Side-chain changes in a nanobody designed against a DUF5678 protein

The target is a DUF5678 domain-containing protein from Chroococcales.

Target sequence: MESIEAQWNEEDPKIIQAAQRMLRVNKLTAEEEEKMKKIDLQRGKEEEYNFVTKQEYLFYKNLPELIKHYSGLYVWFEDEKVKDFDEDEVLLCGRVIRSDEVRARKVNAIYVNQVPTFN

Starting nanobody, numbered sequentially along the chain: QVKLEESGGGSVQAGGSLRLSCAASGHISSNNIMGWFRQVPGKEREGVARIFTLSGSTWYADSVRDRFTISQDNAKNTVYLQMNSLKLEDTAIYYCTLLQLPEDGGLYPKEVWGQGTQVTVSS

Predicted starting complex, target first:
């Protein structure tokens, strides 16, 4: 059996599309997602939605390289940079939320995700 | 520049103990990973133990679990590897490593290796 890594192509657009579809992770139908997007836009939350969507896309775009260095770790990954990491999600998120950068930003959002492990 | 100074290697009889030390100097991020790899000539390097210096979280290779203990003194930017119940197969060159992010963040972490110290276990 070939490794999971052999099934991933760093230029594979299906990986990027999957990332774009995993927004909000919880089992909303396409109709429900569109309704939530309209509600967010009406309430002035468009910036947070766009921020998270962009960072998620960039995360999966860079996933082949992230796996090489950060496999299994949680990363604070924004704008194609790993800004912090930890094996413990709670510890990482606590540092991220209290960082000077996040406390100063206007956008009320962060992007933290776990880099998958492939053996 | 980051430098790693290793010490504590040497020769010991099987069943004995050694303690390795690795002191880091230079620009050290508060969140870094320090640890040891080892290499038997002709074989690939293998991870032995590492510690996330900010959280204190540790990991050990199965071959050394319960015999080796990694610890740190954050005030000195120093990590220690206590090696107990040493076996012939522990004979190797042990390399201290440090992994941290560049100052402005980035995709590629900075990786620093020590010069290596020989550990020899004899029967």
């Amino acid at each position: 059996m070939e490794s999971i890594e052999a099934q991933w192509n760093e230029e594979d657009p299906k990986i990027i599309q999957a990332a774009q579809r995993m927004l909000r992770v919880n089992k909303l139908t396409a109709e429900e997602e569109e309704k939530m997007k309209k509600i967010d836009l009406q309430r002035g939350k468009e910036e947070e939605y766009n921020f998270v969507t962009k960072q998620e896309y960039l995360f999966y775009k860079n996933l082949p390289e992230l796996i090489k260095h950060y496999s299994g770790l949680y990363v604070w990954f924004e704008d194609e940079k790993v800004k912090d990491f930890d094996e413990d999600e709670v510890l990482l998120c606590g540092r991220v939320i209290r960082s000077d950068e996040v406390r100063a930003r206007k956008v009320n959002a962060i992007y933290v995700n776990q880099v998958p492990t492939f053996n | 520049q980051v430098k790693l100074e290793e010490s504590g290697g040497g020769s010991v009889q099987a069943g004995g103990s050694l303690r390795l030390s690795c002191a880091a100097s230079g620009h050290i991020s508060s969140n870094n990973i320090m640890g040891w790899f080892r290499q038997v000539p002709g074989k690939e390097r293998e991870g032995v133990a590492r510690i996330f210096t900010l959280s204190g979280s540790t990991w050990y290779a199965d071959s050394v679990r319960d015999r080796f203990t990694i610890s740190q003194d954050n005030a000195k930017n120093t990590v220690y590897l206590q090696m107990n119940s040493l076996k012939l197969e522990d004979t190797a060159i042990y390399y201290c490593t440090l992994l941290q992010l560049p100052e402005d963040g980035g995709l590629y972490p900075k990786e620093v290796w020590g010069q290596g110290t020989q550990v020899t276990v004899s029967s």

Nothing here has been tested at the bench; all structures and effects on binding are a model's predictions.

Step 1 makes R50→L/L107→S, in the nanobody's CDR2 and CDR3, and the variant ranks worse than the start. Neither design can be placed reliably on the target, so contacts cannot explain the difference. The start remains the current lead.

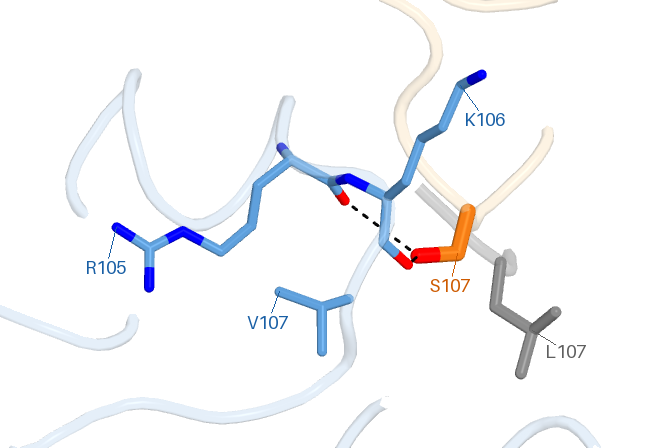
L107→S near target R105, K106 and V107, with the old binder laid onto the new pose, the old side chain gray, the new one orange and target residues blue. In every panel, a dashed line is a polar contact in that particular model; the discussion ignores those that don't recur across predictions.

Step 2, L99→M in CDR3, ranks far better and becomes the current lead. The nanobody now takes a defined position, with its M99 against target Y70 and F85. Methionine is longer than leucine and unbranched, which may let it fit these aromatic rings more closely.

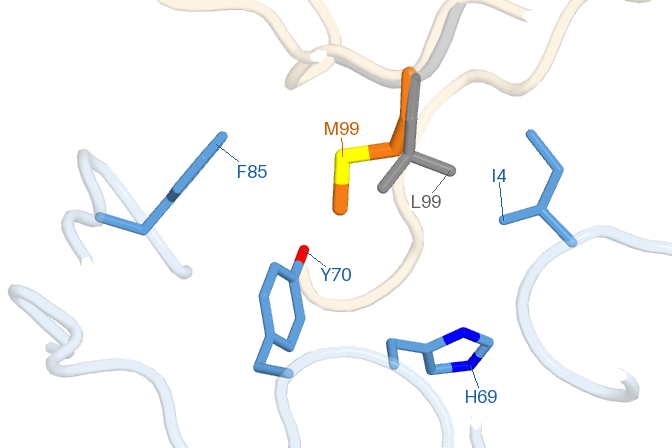
L99→M with target I4, H69, Y70 and F85, the old binder overlaid on the new pose.

Step 3 introduces G105→F/L107→N in CDR3, and predicted binding is greatly reduced. In the current lead, G105 grazes target K81 and V82, while binder L107 rests on target helix residues E65 and L66 and hydrogen-bonds through its backbone to Y70. The variant has no dependable placement. Added bulk at 105 or lost hydrophobic packing at 107 could be responsible.

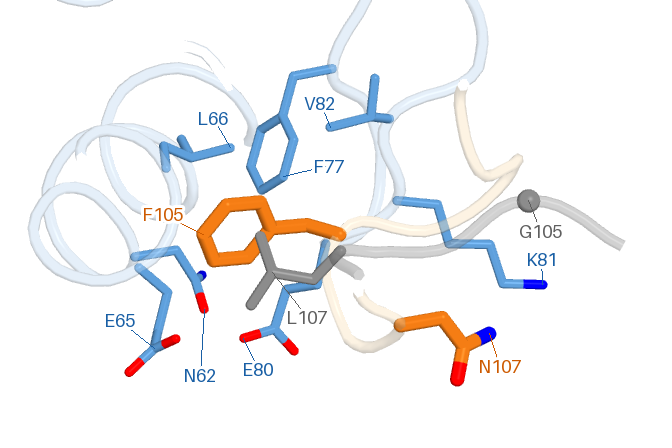
G105→F/L107→N overlaid on the earlier pose, near target E65, L66, K81 and V82.

Step 4, P109→N in CDR3, is far inferior by the score. The proline lies against target H69 and Y70, and with asparagine the model no longer settles on a complex. Proline probably supplies both a nonpolar surface for those rings and a restraint on the loop's shape.

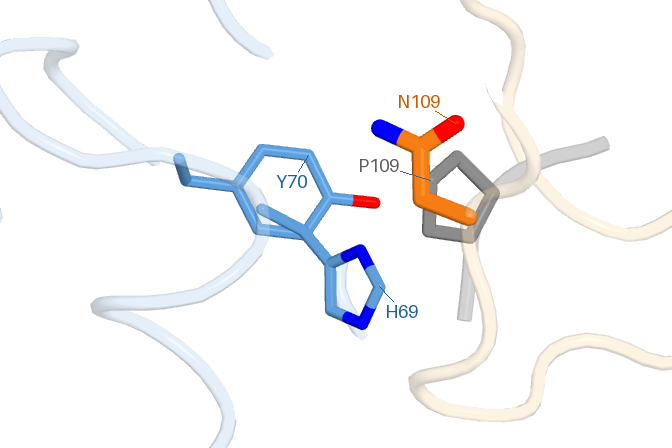
P109→N beside target H69 and Y70.

Step 5 tries G106→I in the same loop and ranks far worse. The glycine forms a backbone-to-backbone hydrogen bond with V82 in a target strand, whereas the variant's placement is uncertain. Such a close approach of two backbones may leave little room for a branched side chain.

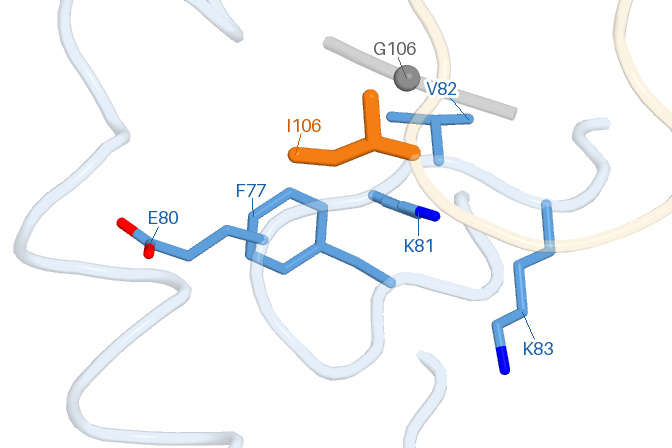
G106→I overlaid on the earlier pose, near target F77, K81 and V82.

With step 6, Y108→R in CDR3, predicted binding is essentially unchanged. Tyrosine touches target E65, while arginine lies against H69 instead. Binder L101, G106 and L107 lose contacts with target D84, V82 and L66, respectively, and it is unclear why this costs so little. The current lead still carries only L99→M.

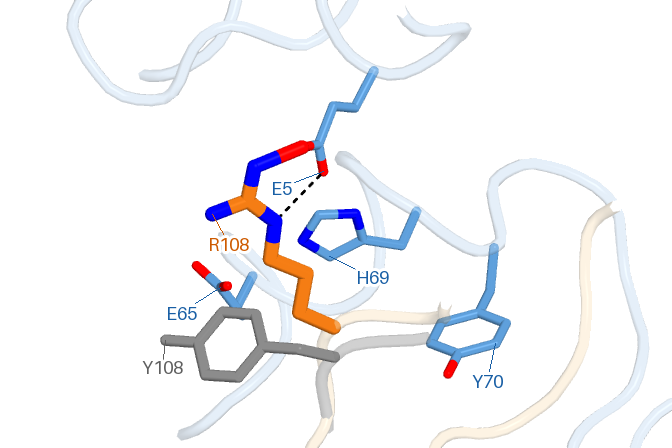
Y108→R with target E5, E65, H69 and Y70.

Step 7 combines L98→R/P109→W in CDR3 and is predicted to diminish binding sharply. Binder L98 only brushes target I4, whereas the proline sits on target H69 and Y70. No convincing complex remains after the change. Given step 4, losing proline may be enough, although the arginine could contribute.

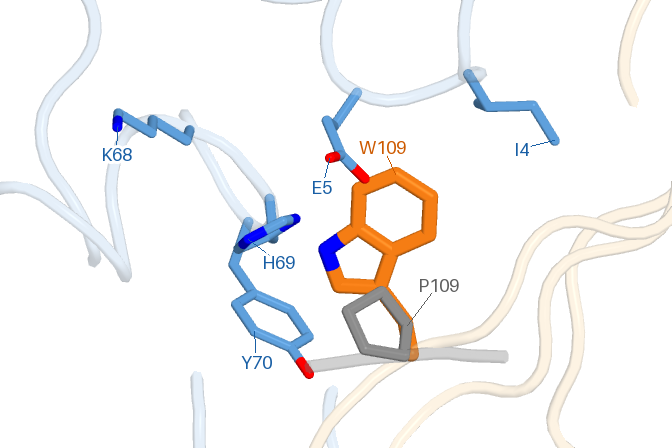
P109→W overlaid on the earlier pose, near target I4, K68, H69 and Y70.

Step 8, L101→A/E111→Q in CDR3, ranks worse. The leucine spans target Y70 and V82 through F85, but alanine reaches only F85. Glutamine removes a negative charge near target E5, yet loses the glutamate's contact with target I4. Binder N31 and F52 also leave target F85, with N31 meeting target R95 instead. The loss of leucine's broad packing is a plausible cause, though it is not isolated.

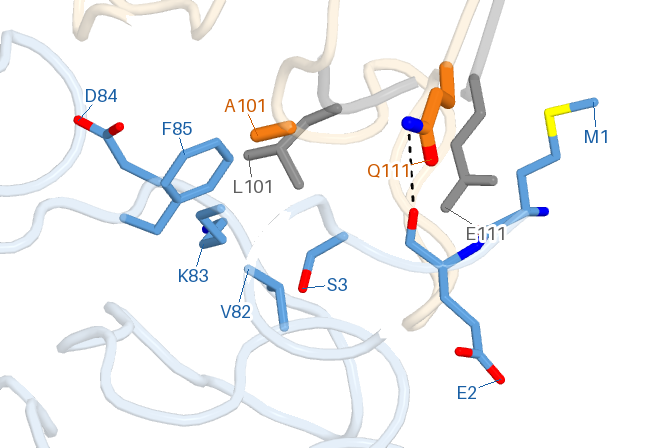
L101→A/E111→Q with target M1 to S3 and V82 to F85.

Step 9 makes G106→N/Y108→M in CDR3 and is inferior by the score. Asparagine loses glycine's backbone bond to target V82, methionine meets target H69 in place of E65, and binder L107 slips off target L66. Similar shifts are tolerated in step 6, so contacts only partly explain the decline, but it fits a preference for glycine at 106.

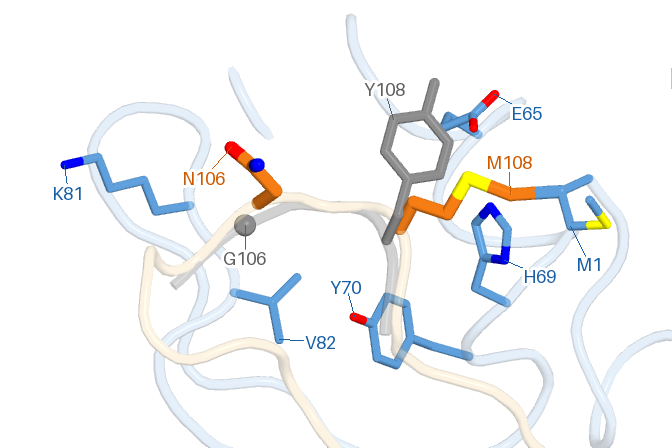
G106→N/Y108→M with target E65, H69, Y70, K81 and V82.

In step 10, F52→Y/L107→T, predicted binding is much reduced. In CDR2, F52 contacts target L73, F85 and E87, while binder L107 covers target E65 and L66. The variant cannot be positioned with confidence. Both mutations put a hydroxyl on a previously nonpolar side chain, which may be costly to bury, and threonine also has less reach than leucine.

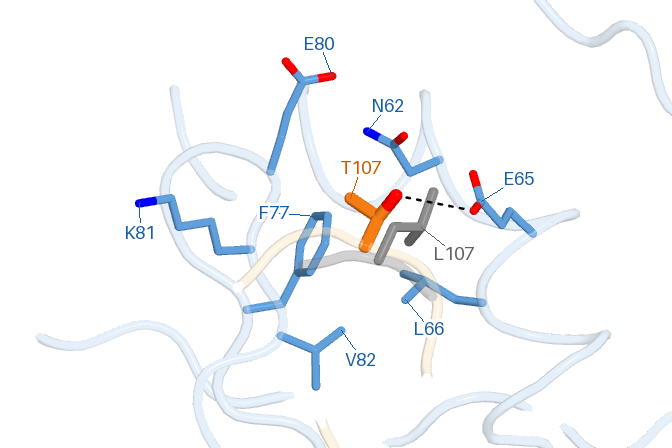
L107→T among target N62, E65, L66, F77 and V82.

Step 11, E111→Y in CDR3, ranks about the same and is not kept. Glutamate touches target I4 and lies near the like charge of E5; tyrosine instead packs against target H69 and hydrogen-bonds to it. This attractive chemistry brings no clear gain, suggesting that position 111 has little influence.

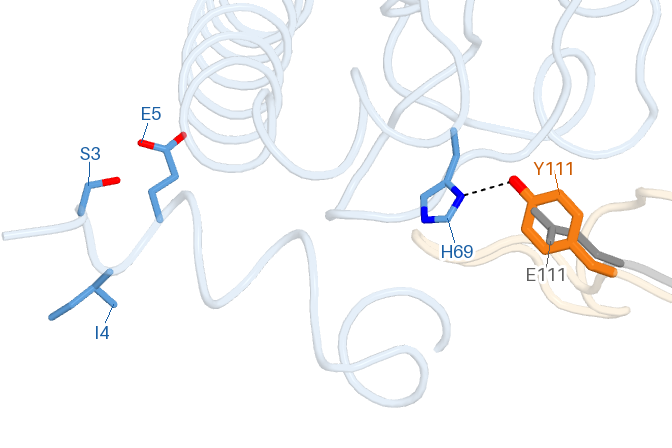
E111→Y with target S3, I4, E5 and H69.

Step 12 makes F52→I/L54→E in CDR2 and is predicted to boost binding, so both mutations join the current lead. Isoleucine keeps the contacts with target F85 and E87 and trades L73 for D86. Binder S55 gains a hydrogen bond to target D86, while binder L101 loses target D84. Glutamate, like the leucine before it, lies against target R95, whose positive charge may suit it, although no salt bridge appears. Neither mutation can be credited alone.

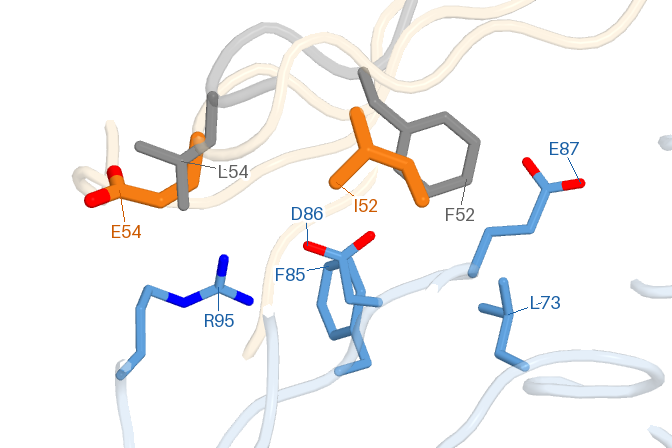
F52→I/L54→E with target L73, F85, D86, E87 and R95.

Step 13, I33→L/Y108→R in CDR1 and CDR3, is superior by the score and becomes the current lead. Residue 33 touches target F85 both before and after. Arginine keeps tyrosine's packing against target E65 and adds a salt bridge to it. Elsewhere, nanobody framework residue E44 gains a salt bridge with target K14, and binder R50 gains a hydrogen bond to the target's S71 backbone and contact with its L73. Since Y108→R alone is neutral in step 6, the gain may come from L33 or depend on the altered surroundings.

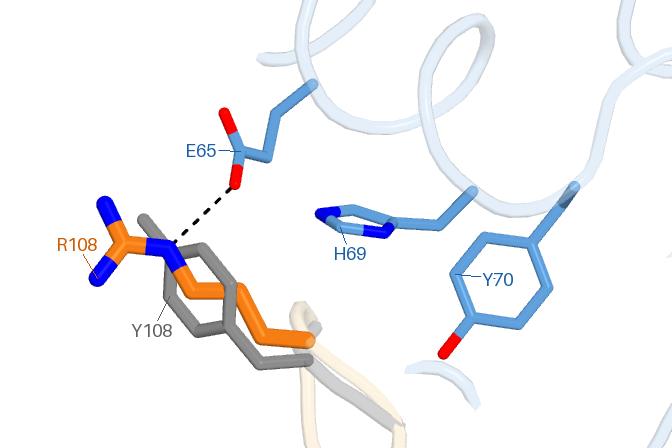
Y108→R beside target E65, H69 and Y70.

Step 14 pairs N32→S/D104→Y, in CDR1 and CDR3, and ranks far worse. The original residues only skim target F85 and K81, respectively, so their contacts hardly explain why the complex becomes uncertain. They may support the shapes of their loops, or the aspartate's charge may matter near the lysine.

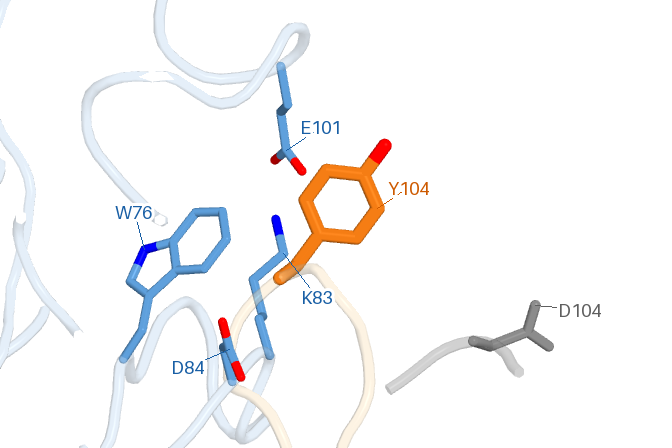
D104→Y overlaid on the earlier pose, near target W76, K83, D84 and E101.

Step 15, L107→I in CDR3, leaves predicted binding about unchanged and is not adopted. Isoleucine preserves the packing against target N62, E65 and L66 and the backbone hydrogen bond to Y70, and also reaches target F77. Either aliphatic side chain seems to serve here.

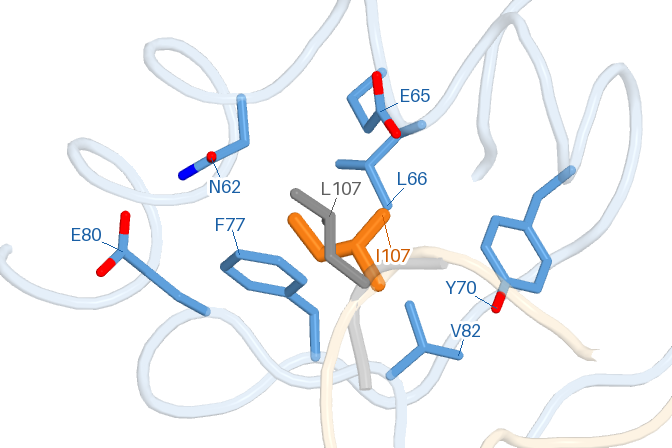
L107→I among target N62, E65, L66, Y70 and F77.

Step 16 makes L33→F/I52→V in CDR1 and CDR2 and ranks roughly level with the current lead, which stays. Phenylalanine touches target L73 as well as F85, while the smaller valine retains target F85 and D86 but loses E87. Binder N31 loses its hydrogen bond to the target's F85 backbone, and binder M99 leaves target Y70 and F85. The larger ring may make up for those losses.

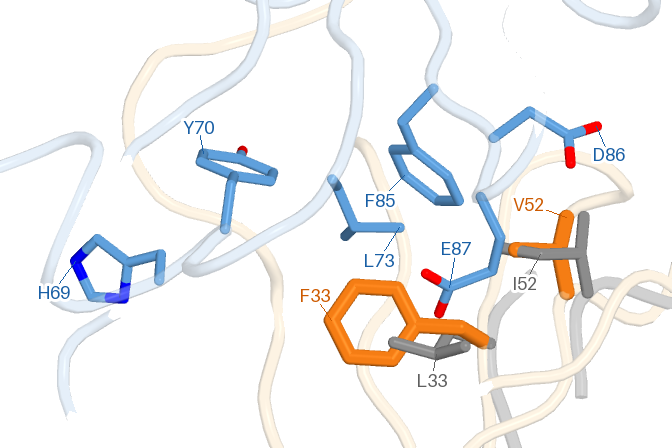
L33→F/I52→V with target Y70, L73, F85, D86 and E87.

Step 17, R50→N/E54→Q in CDR2, is far inferior by the score. The arginine hydrogen-bonds to the target's S71 backbone, lies along L73 and forms a salt bridge with E87; the short, neutral asparagine scarcely reaches E87. Glutamine still touches target R95, but the bridge from binder E44 to target K14 disappears. Losing arginine's interactions seems the likelier cause, though both mutations may contribute.

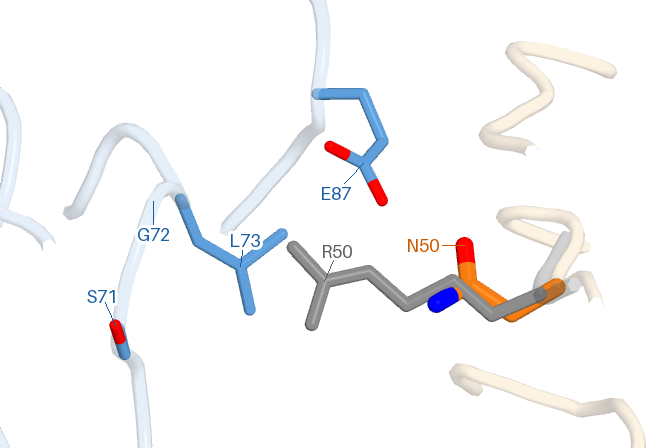
R50→N with target S71, G72, L73 and E87.

Step 18 makes R50→W alone and is predicted to diminish binding greatly. The contacts with target S71, L73 and E87 give way to an unreliable placement. Tryptophan offers ample nonpolar surface but is rigid and uncharged, suggesting that this site depends on arginine's flexible reach and positive charge.

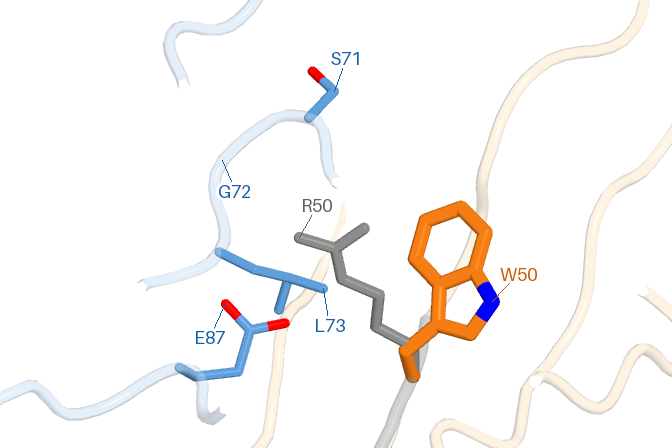
R50→W overlaid on the earlier pose, near target S71, G72, L73 and E87.

The best design is the one from step 13. It carries I33→L/F52→I/L54→E/L99→M/Y108→R, ranks far better than the start and has a confidently predicted interface.

Final sequence: QVKLEESGGGSVQAGGSLRLSCAASGHISSNNLMGWFRQVPGKEREGVARIITESGSTWYADSVRDRFTISQDNAKNTVYLQMNSLKLEDTAIYYCTLMQLPEDGGLRPKEVWGQGTQVTVSS

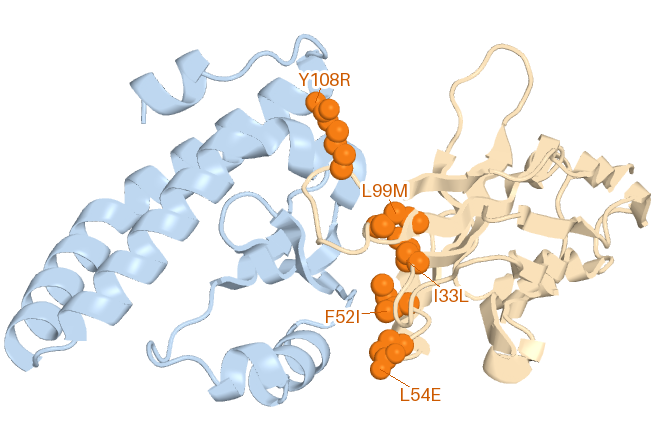
The whole final complex, with the target pale blue, the binder pale orange and side chains that differ from the start as orange spheres.

The predictions favor a binder that covers target Y70 and F85 with nonpolar side chains. Methionine at binder position 99 is the only gain traced to a single mutation, and binder L101 and L33 share that surface. Further along CDR3, the favored pattern is glycine at 106 against the target's V82 backbone, leucine or isoleucine at 107 against the helix around target L66, and proline at 109 against target H69 and Y70.

Around this core, the modelled interface favors complementary charges, most clearly binder R50 opposite target E87. Binder R108, E54 and E44 face target E65, R95 and K14, respectively, though their separate value is unproven. An aliphatic residue at binder position 52 and hydrogen bonds from binder N31, S55 and S57 engage the target strand from D84 to D86.

The predictions argue against replacing binder R50, G106 or P109. With less certainty, because the mutations come in pairs, they also disfavor a polar residue at 107, a shortened side chain at 101 and aromatic bulk at 104 or 105.